The starting design, a helical minibinder of 86 residues, had no well-defined predicted position on its target, a post-transcriptional regulator family protein from Kurthia (possibly a single domain of it). All structures, and all gains or losses in binding, were computed rather than measured.

Target sequence: MMPFESLFQKLQTVLNMKCEDLQAQGVEQPNPSVIWHYFVHQQWCDVESEEEMHIHQMVSDLLALTKQQYCTYIEQTSYKMTPFAELEEEEIAALLES

Starting design: SREELKKMSLKELKERYAELIDILEEIAKDEEGAAKEIVEAIRFRAKSFYEKLSKKEEVSEEDIEELLRLETFLKRFRKRRRRRKQ

Predicted complex (target, then binder):
Amino acid sequence: MMPFESLFQKLQTVLNMKCEDLQAQGVEQPNPSVIWHYFVHQQWCDVESEEEMHIHQMVSDLLALTKQQYCTYIEQTSYKMTPFAELEEEEIAALLES
Amino acid sequence: SREELKKMSLKELKERYAELIDILEEIAKDEEGAAKEIVEAIRFRAKSFYEKLSKKEEVSEEDIEELLRLETFLKRFRKRRRRRKQ
């Protein structure tokens, strides 16, 4: 489930180009979805609706993302979000009951 | 190319940003929809850095790194654009 799905699809070109930039800097298999979740949860977390999101600002923010910010986000979320974000509710419930 | 950019004077760096801005403006006139918005956003960012350079007397590493980043982005965007037009 992708927050702001329409905008995510519209900005795929920028996200893919940013992934290419990160890969050239040494990031292994950078992921457009991870970049998107970073911004939604870290920089755009106070935005209440899509109407408040402007493409000019979003592109500027996306271009400014550093390798350090990307890699730090992966490390910070690997223990808190990644296991649950990729699991279905039934799988999460099973893990919690064991 | 990074090494070549590091040897640039402030005047030369401003000229490179100005060229980039002009190219992006011409591309924006030819684009529509999301592609146009993306190009305009990149142009806006380049213009912001260009204006900052007009107030400086010395080139910083950040100024050079940003130009590299924007030129790399432009090269990739133009490659995709040429394929669409062929």
């Amino acid at each position: 489930m992708m927050p702001f799905e329409s905008l995510f699809q519209k900005l795929q070109t920028v996200l893919n180009m940013k992934c290419e930039d990160l890969q050239a800097q040494g990031v292994e298999q950078p992921n457009p979805s991870v970049i998107w979740h970073y911004f939604v949860h870290q920089q755009w977390c106070d935005v209440e609706s899509e109407e408040e999101m402007h493409i000019h600002q979003m592109v500027s923010d996306l271009l400014a993302l550093t390798k350090q910010q990307y890699c730090t986000y992966i490390e910070q979320t690997s223990y808190k979000m990644t296991p649950f974000a990729e699991l279905e509710e039934e799988e999460i419930a099973a893990l919690l009951e064991s | 190319s990074r090494e070549e950019l590091k040897k640039m004077s402030l005047k030369e760096l401003k000229e490179r940003y100005a060229e980039l801005i002009d190219i992006l403006e011409e591309i924006a006139k030819d684009e529509e929809g999301a592609a146009k918005e993306i190009v305009e956003a990149i142009r806006f960012r380049a213009k912001s850095f260009y204006e900052k350079l007009s107030k400086k007397e010395e080139v910083s590493e950040e100024d050079i790194e940003e130009l590299l980043r924007l030129e790399t982005f432009l090269k990739r965007f133009r490659k995709r654009r040429r394929r669409r037009k062929q």

Each variant was made from, and compared with, the best design so far, termed the template. Edited positions belong to the binder.

When phenylalanine 73 was changed to leucine, predicted binding was poorer. The edit replaced an aromatic ring in helix 4 with a smaller aliphatic group, but neither design docked reliably, so no contact explained the decline.

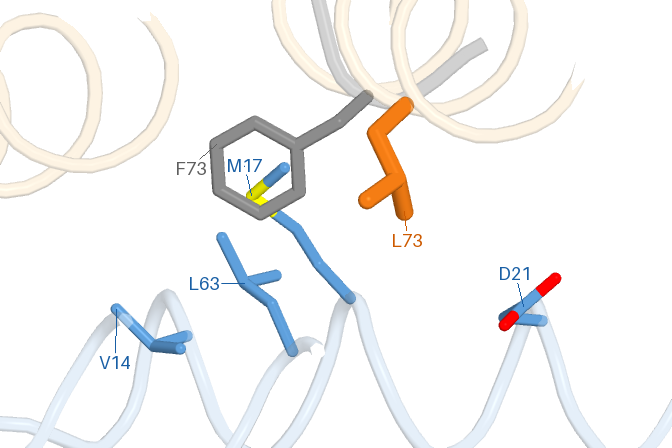
Phenylalanine 73 to leucine is shown with target Val14, Met17, Asp21 and Leu63 (old side chain gray, new orange, target residues blue). In every panel, a dashed line is a polar contact in that particular model; only those that persist from model to model count as bonds in the text.

With glutamate 37 to arginine, arginine 69 to valine and arginine 80 to isoleucine, the binder likely ranked below the template. One charge was reversed and two were removed, and the binder's position remained uncertain.

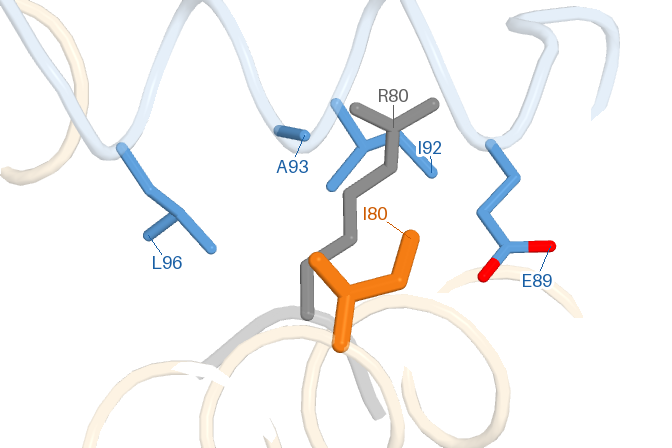
Arginine 80 to isoleucine is shown with target Glu89, Ile92 and Leu96, the template overlaid on the variant's pose.

After alanine 34 to asparagine, glutamate 37 to lysine and isoleucine 38 to leucine, modelled recognition of the target deteriorated. All three lay in helix 3, and without a dependable pose their effects could not be separated.

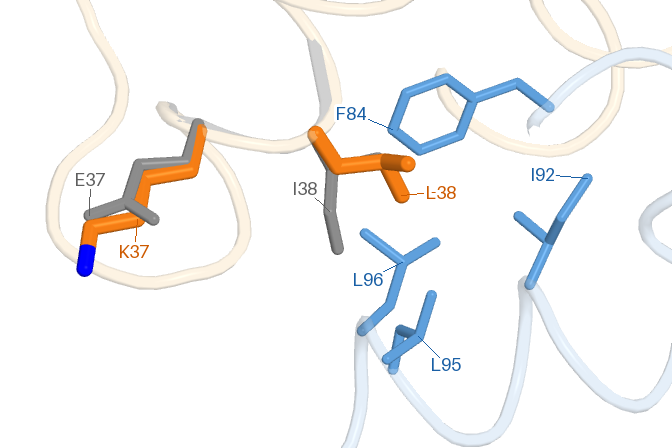
Isoleucine 38 to leucine and glutamate 37 to lysine are shown with target Phe84, Ile92 and Leu95, the template overlaid on the variant's pose.

Our model estimated that alanine 41 to lysine, phenylalanine 73 to tyrosine and arginine 80 to alanine together diminished binding. Two nonpolar side chains gained polar groups and a long basic one was shortened, with no settled interface resulting.

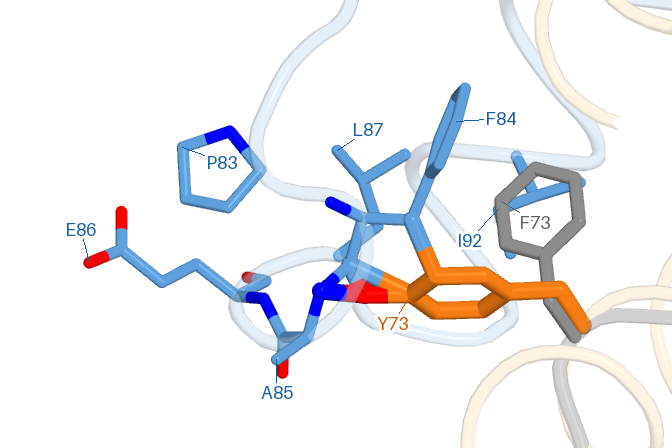
Phenylalanine 73 to tyrosine is shown with target Pro83, Phe84 and Leu87, the template overlaid on the variant's pose.

The variant combining alanine 34 to histidine, isoleucine 38 to methionine and arginine 76 to glutamate was expected to bind more weakly than the template. Its placement was again too uncertain to suggest why.

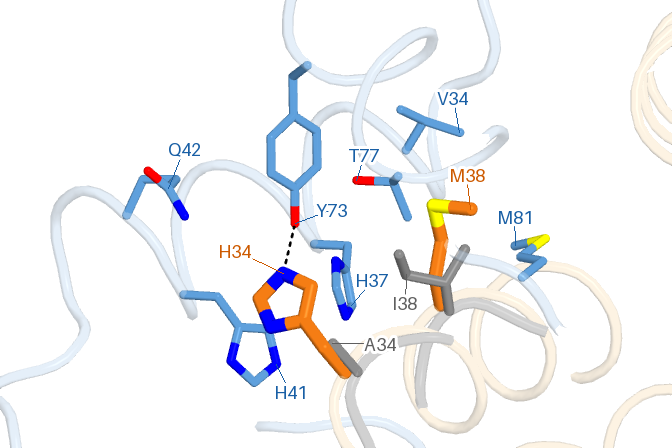
Isoleucine 38 to methionine and alanine 34 to histidine are shown with target His37, His41 and Tyr73, the template overlaid on the variant's pose.

When glutamate 37 to alanine was applied alone, computed binding went down. No contacts could be assigned, but the result suggested some value in the acidic side chain.

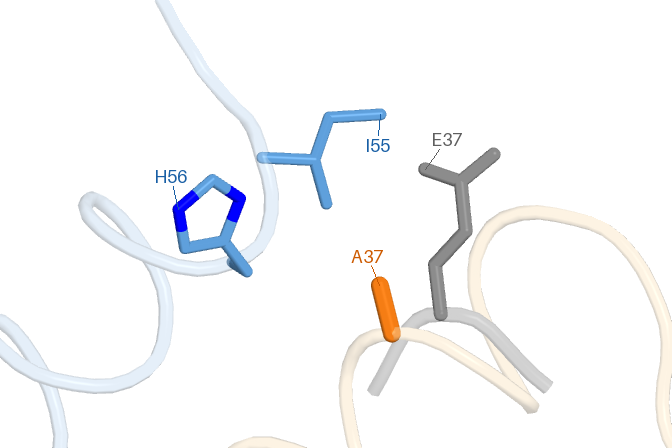
Glutamate 37 to alanine is shown with target Ile55 and His56.

With isoleucine 38 changed to phenylalanine, binding was likely to be poorer. An aromatic ring at this position did not suffice to anchor the undocked binder.

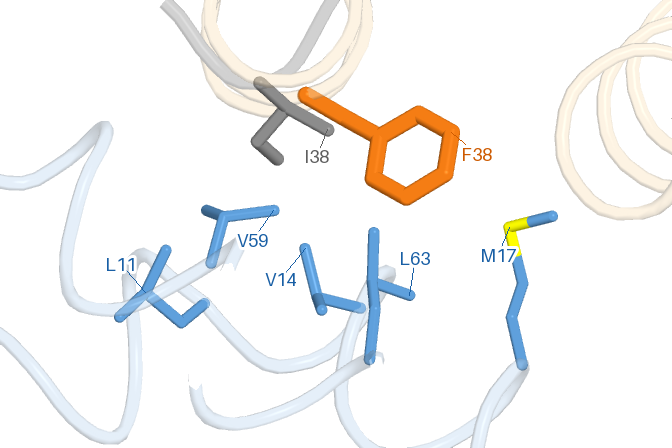
Isoleucine 38 to phenylalanine is shown with target Leu11, Val14 and Val59.

Isoleucine 38 to methionine, now made alone, placed the binder below the template in predicted binding. This flexible, unbranched side chain likewise yielded no reliable pose.

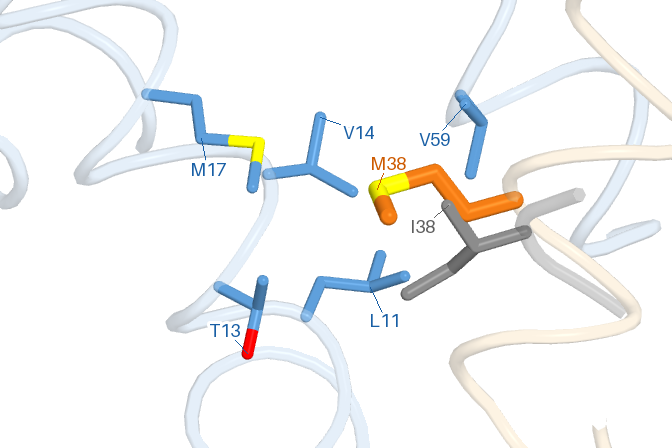
Isoleucine 38 to methionine is shown with target Leu11, Val14 and Met17.

Following glutamate 40 to aspartate, isoleucine 42 to serine and arginine 69 to histidine, recognition was predicted to deteriorate. All three side chains became smaller and the complex stayed ill-defined, so the starting design remained the template.

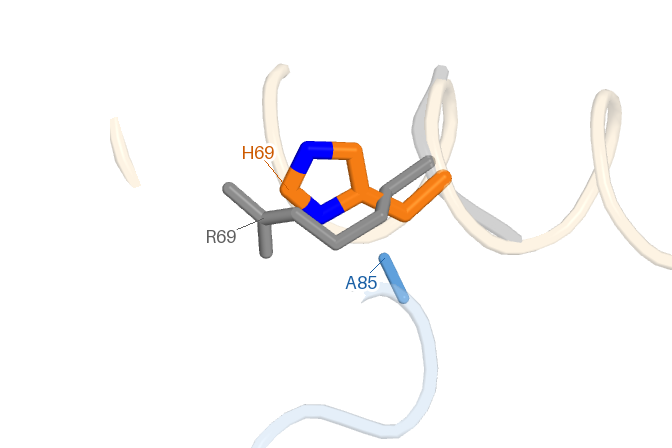
Arginine 69 to histidine is shown with target Ala85, the template overlaid on the variant's pose.

Our model estimated that alanine 35 to asparagine boosted binding. The binder now adopted a defined pose, with Asn35 in helix 3 hydrogen-bonded to target Thr13 and Ile38 resting against target Leu11 and Val14. An amide can pair with a threonine hydroxyl as a methyl group cannot, and this bond plausibly helped position the helix. The variant became the template.

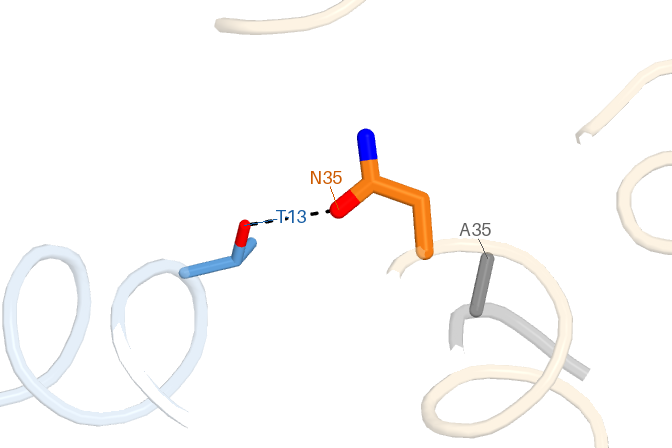
Alanine 35 to asparagine is shown with target Thr13.

The isoleucine 38 to lysine variant was expected to bind far more weakly. Isoleucine had lain against target Leu11 and Val14, whereas with lysine the defined pose was lost. Burying a charge on that nonpolar patch was probably costly, and the edit was discarded.

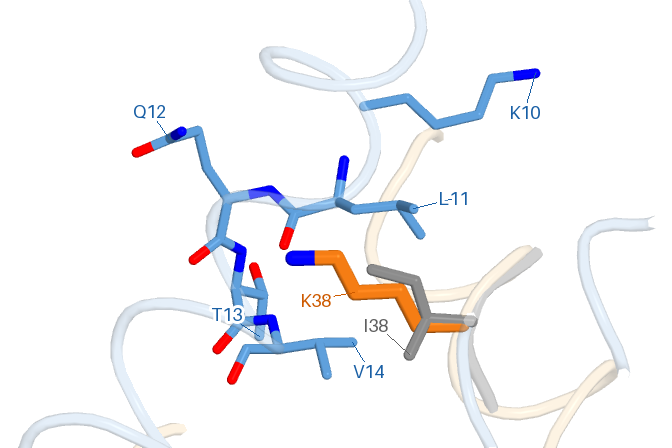
Isoleucine 38 to lysine is shown with target Lys10, Leu11 and Val14, the variant overlaid on the template's pose.

When lysine 11 to glutamate, alanine 34 to asparagine and lysine 56 to glycine were applied together, predicted binding went up. Binder positions 11 (helix 2) and 56 (a loop) had no persistent contact with the target before or after. Asn34 lay against target Lys10, as alanine had, and Ala41 gained a contact with target Ile55. Reduced positive charge or a slight reseating may have helped, but no single edit could be credited. All three were carried forward.

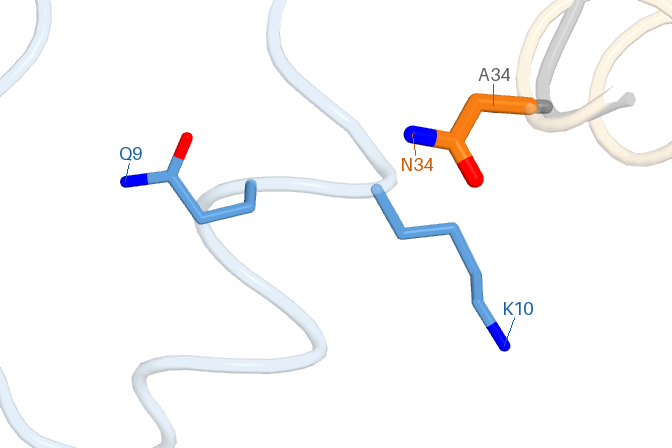
Alanine 34 to asparagine is shown with target Gln9 and Lys10.

With asparagine 34 to glutamate, isoleucine 38 to tyrosine and arginine 69 to tyrosine, binding was likely to be much poorer. The original residues had touched target Lys10, Leu11 and Val14, and Leu63 and Ala64, respectively, and the variant no longer docked reliably. A tyrosine hydroxyl may have suited the nonpolar patch badly, although either other edit could have been responsible. None was kept.

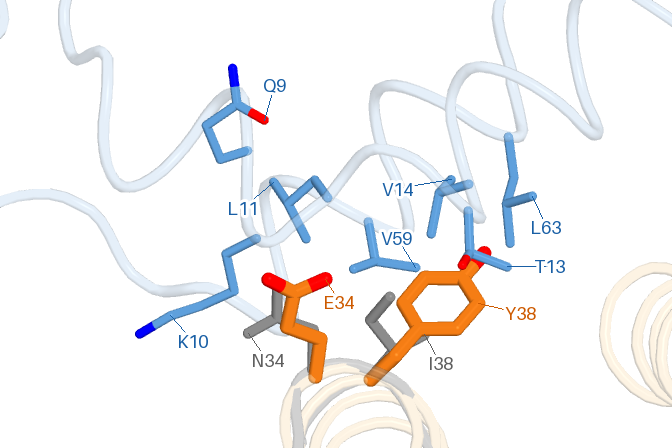
Isoleucine 38 to tyrosine and asparagine 34 to glutamate are shown with target Lys10, Leu11 and Val14, the variant overlaid on the template's pose.

With isoleucine 38 to tryptophan, the binder likely ranked far above the template. Trp38 met the same target residues, Leu11 and Val14, but its broad indole ring presumably covered them more fully. The surrounding interface also shifted. Binder Asn34 gained a hydrogen bond to the backbone of target Gln9, while binder Glu66 and Phe73 came against target Ser60 and Val14, respectively. In exchange, binder Ala41 and Phe44 left target His56, and binder Arg45 lost its hydrogen bond to target Ser60.

Aromaticity alone seemed an insufficient explanation, given the phenylalanine and tyrosine variants, although the former lacked Asn35 and the latter carried other edits. The tryptophan variant became the template.

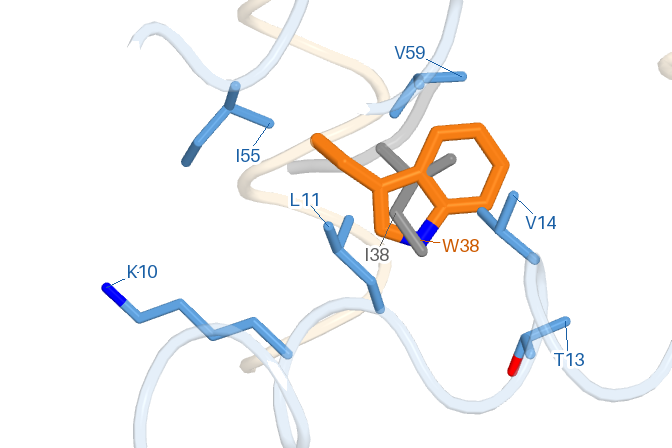
Isoleucine 38 to tryptophan is shown with target Leu11, Val14, Ile55 and Val59.

After leucine 74 to isoleucine, modelled recognition continued essentially unaltered. Neither isomer made lasting contact with the target from this position in helix 4, consistent with the neutral result. Leucine was retained.

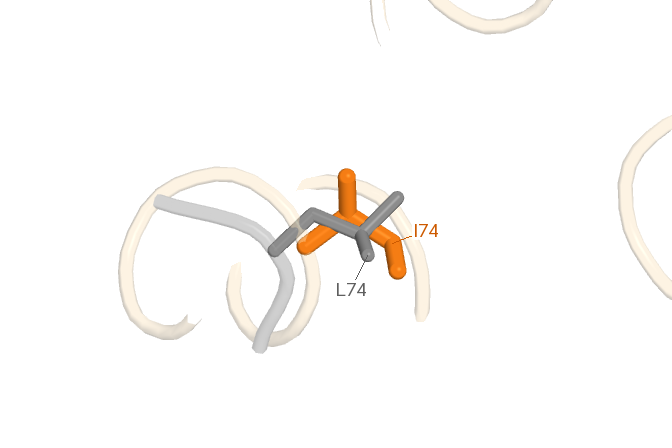
Leucine 74 to isoleucine is shown, with no target residue near enough to be drawn.

Our model estimated that arginine 45 to phenylalanine did not appreciably change binding. Both side chains lay against target His56, suggesting that this contact needed a broad surface more than a positive charge. Arginine was retained.

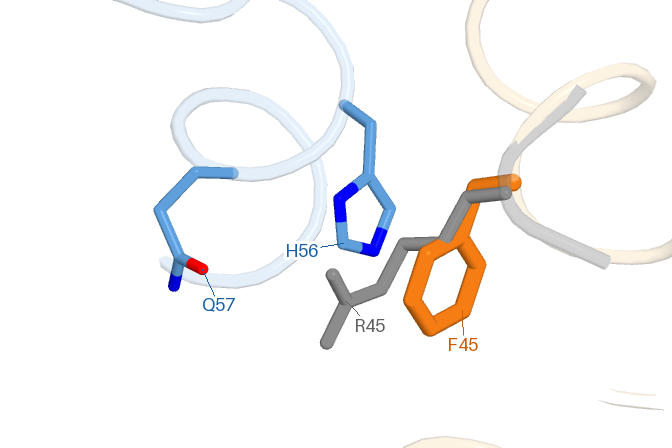
Arginine 45 to phenylalanine is shown with target His56 and Gln57.

The variant with tryptophan 38 to isoleucine, alanine 41 to serine and arginine 69 to glutamine was expected to bind far more weakly. These positions had contacted target Leu11 and Val14, Ile55, and Ala64, respectively, and the pose now became unreliable. Removing the indole probably mattered, but Ile38 had supported a pose earlier, so a serine hydroxyl beside target Ile55 or the shorter residue 69 may have added to the loss. The template was unchanged.

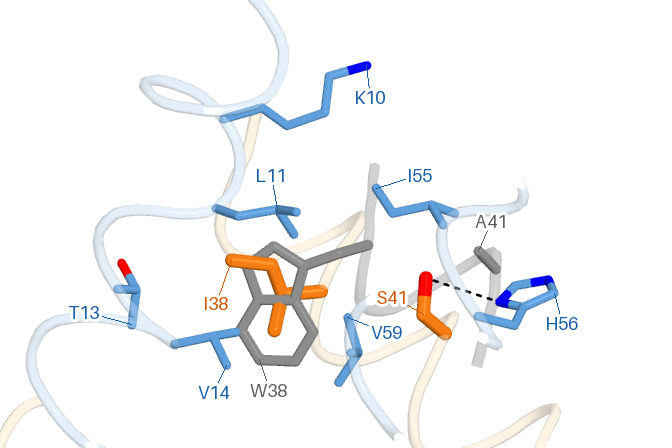
Tryptophan 38 to isoleucine and alanine 41 to serine are shown with target Leu11, Val14 and Ile55.

When arginine 69 to glutamine was applied alone, computed binding went down. Glutamine touched target Ala64 just as arginine had, so the contacts did not explain the decline, though length or charge may have mattered. Arginine was kept.

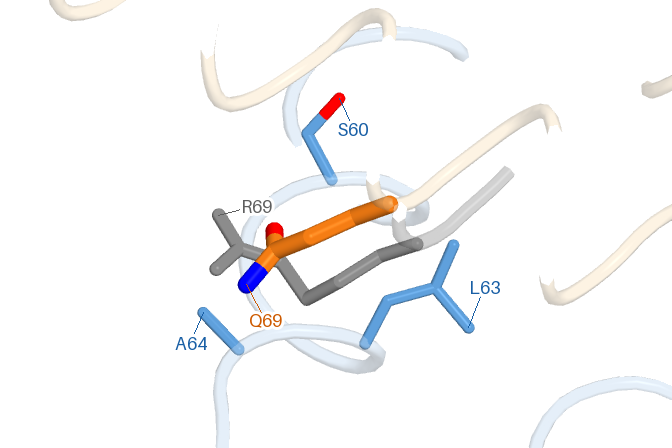
Arginine 69 to glutamine is shown with target Ser60, Leu63 and Ala64.

The best design overall was therefore the tryptophan variant, which carried Glu11, Asn34, Asn35, Trp38 and Gly56. It had a confidently modelled interface and was predicted to bind far better than the starting design.

Final design: SREELKKMSLEELKERYAELIDILEEIAKDEEGNNKEWVEAIRFRAKSFYEKLSKGEEVSEEDIEELLRLETFLKRFRKRRRRRKQ

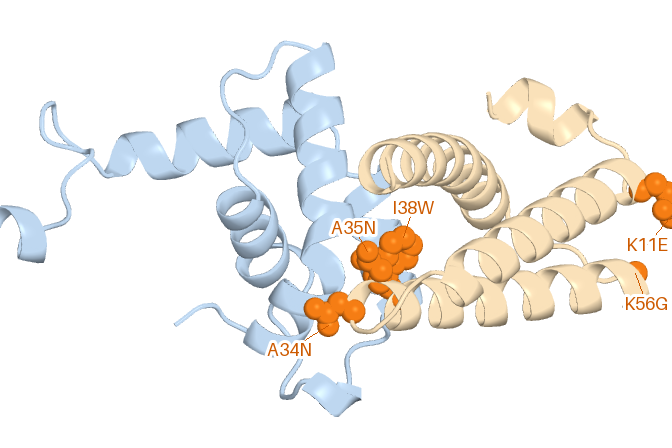
The final complex is shown with the target in pale blue, the binder in pale orange and side chains differing from the start as orange spheres.

The predictions favored a binder that laid helices 3 and 4 across a nonpolar, helical face of the target and paired polar groups around its rim. The clearest preferences were for tryptophan at position 38, over target Leu11 and Val14, and asparagine at 35, hydrogen-bonded to target Thr13. The remaining nonpolar contacts, less directly tested, placed binder Ala41 on target Ile55, Ile42 on His56 and Val59, Leu70 on Leu63, Phe73 on Val14, Met17 and Leu63, and Phe77 on Thr13 and Met17.

At the rim, the modelled interface used complementary charges: binder Glu37 formed a salt bridge with target Lys10, Arg76 with Glu20 and Asp21, and Arg80 with Glu20. Hydrogen bonds linked binder Asn34 and Arg76 to the target backbone at Gln9 and Met17, respectively, and binder Glu66 to target Ser60. Binder position 69 favored arginine over glutamine, whereas 45 tolerated phenylalanine and 74 isoleucine. The predictions argued most strongly against lysine at 38 and against combined edits disturbing both 38 and 69. On the evidence of the undocked starting design, they also disfavored removing the acid at 37 or the ring at 73.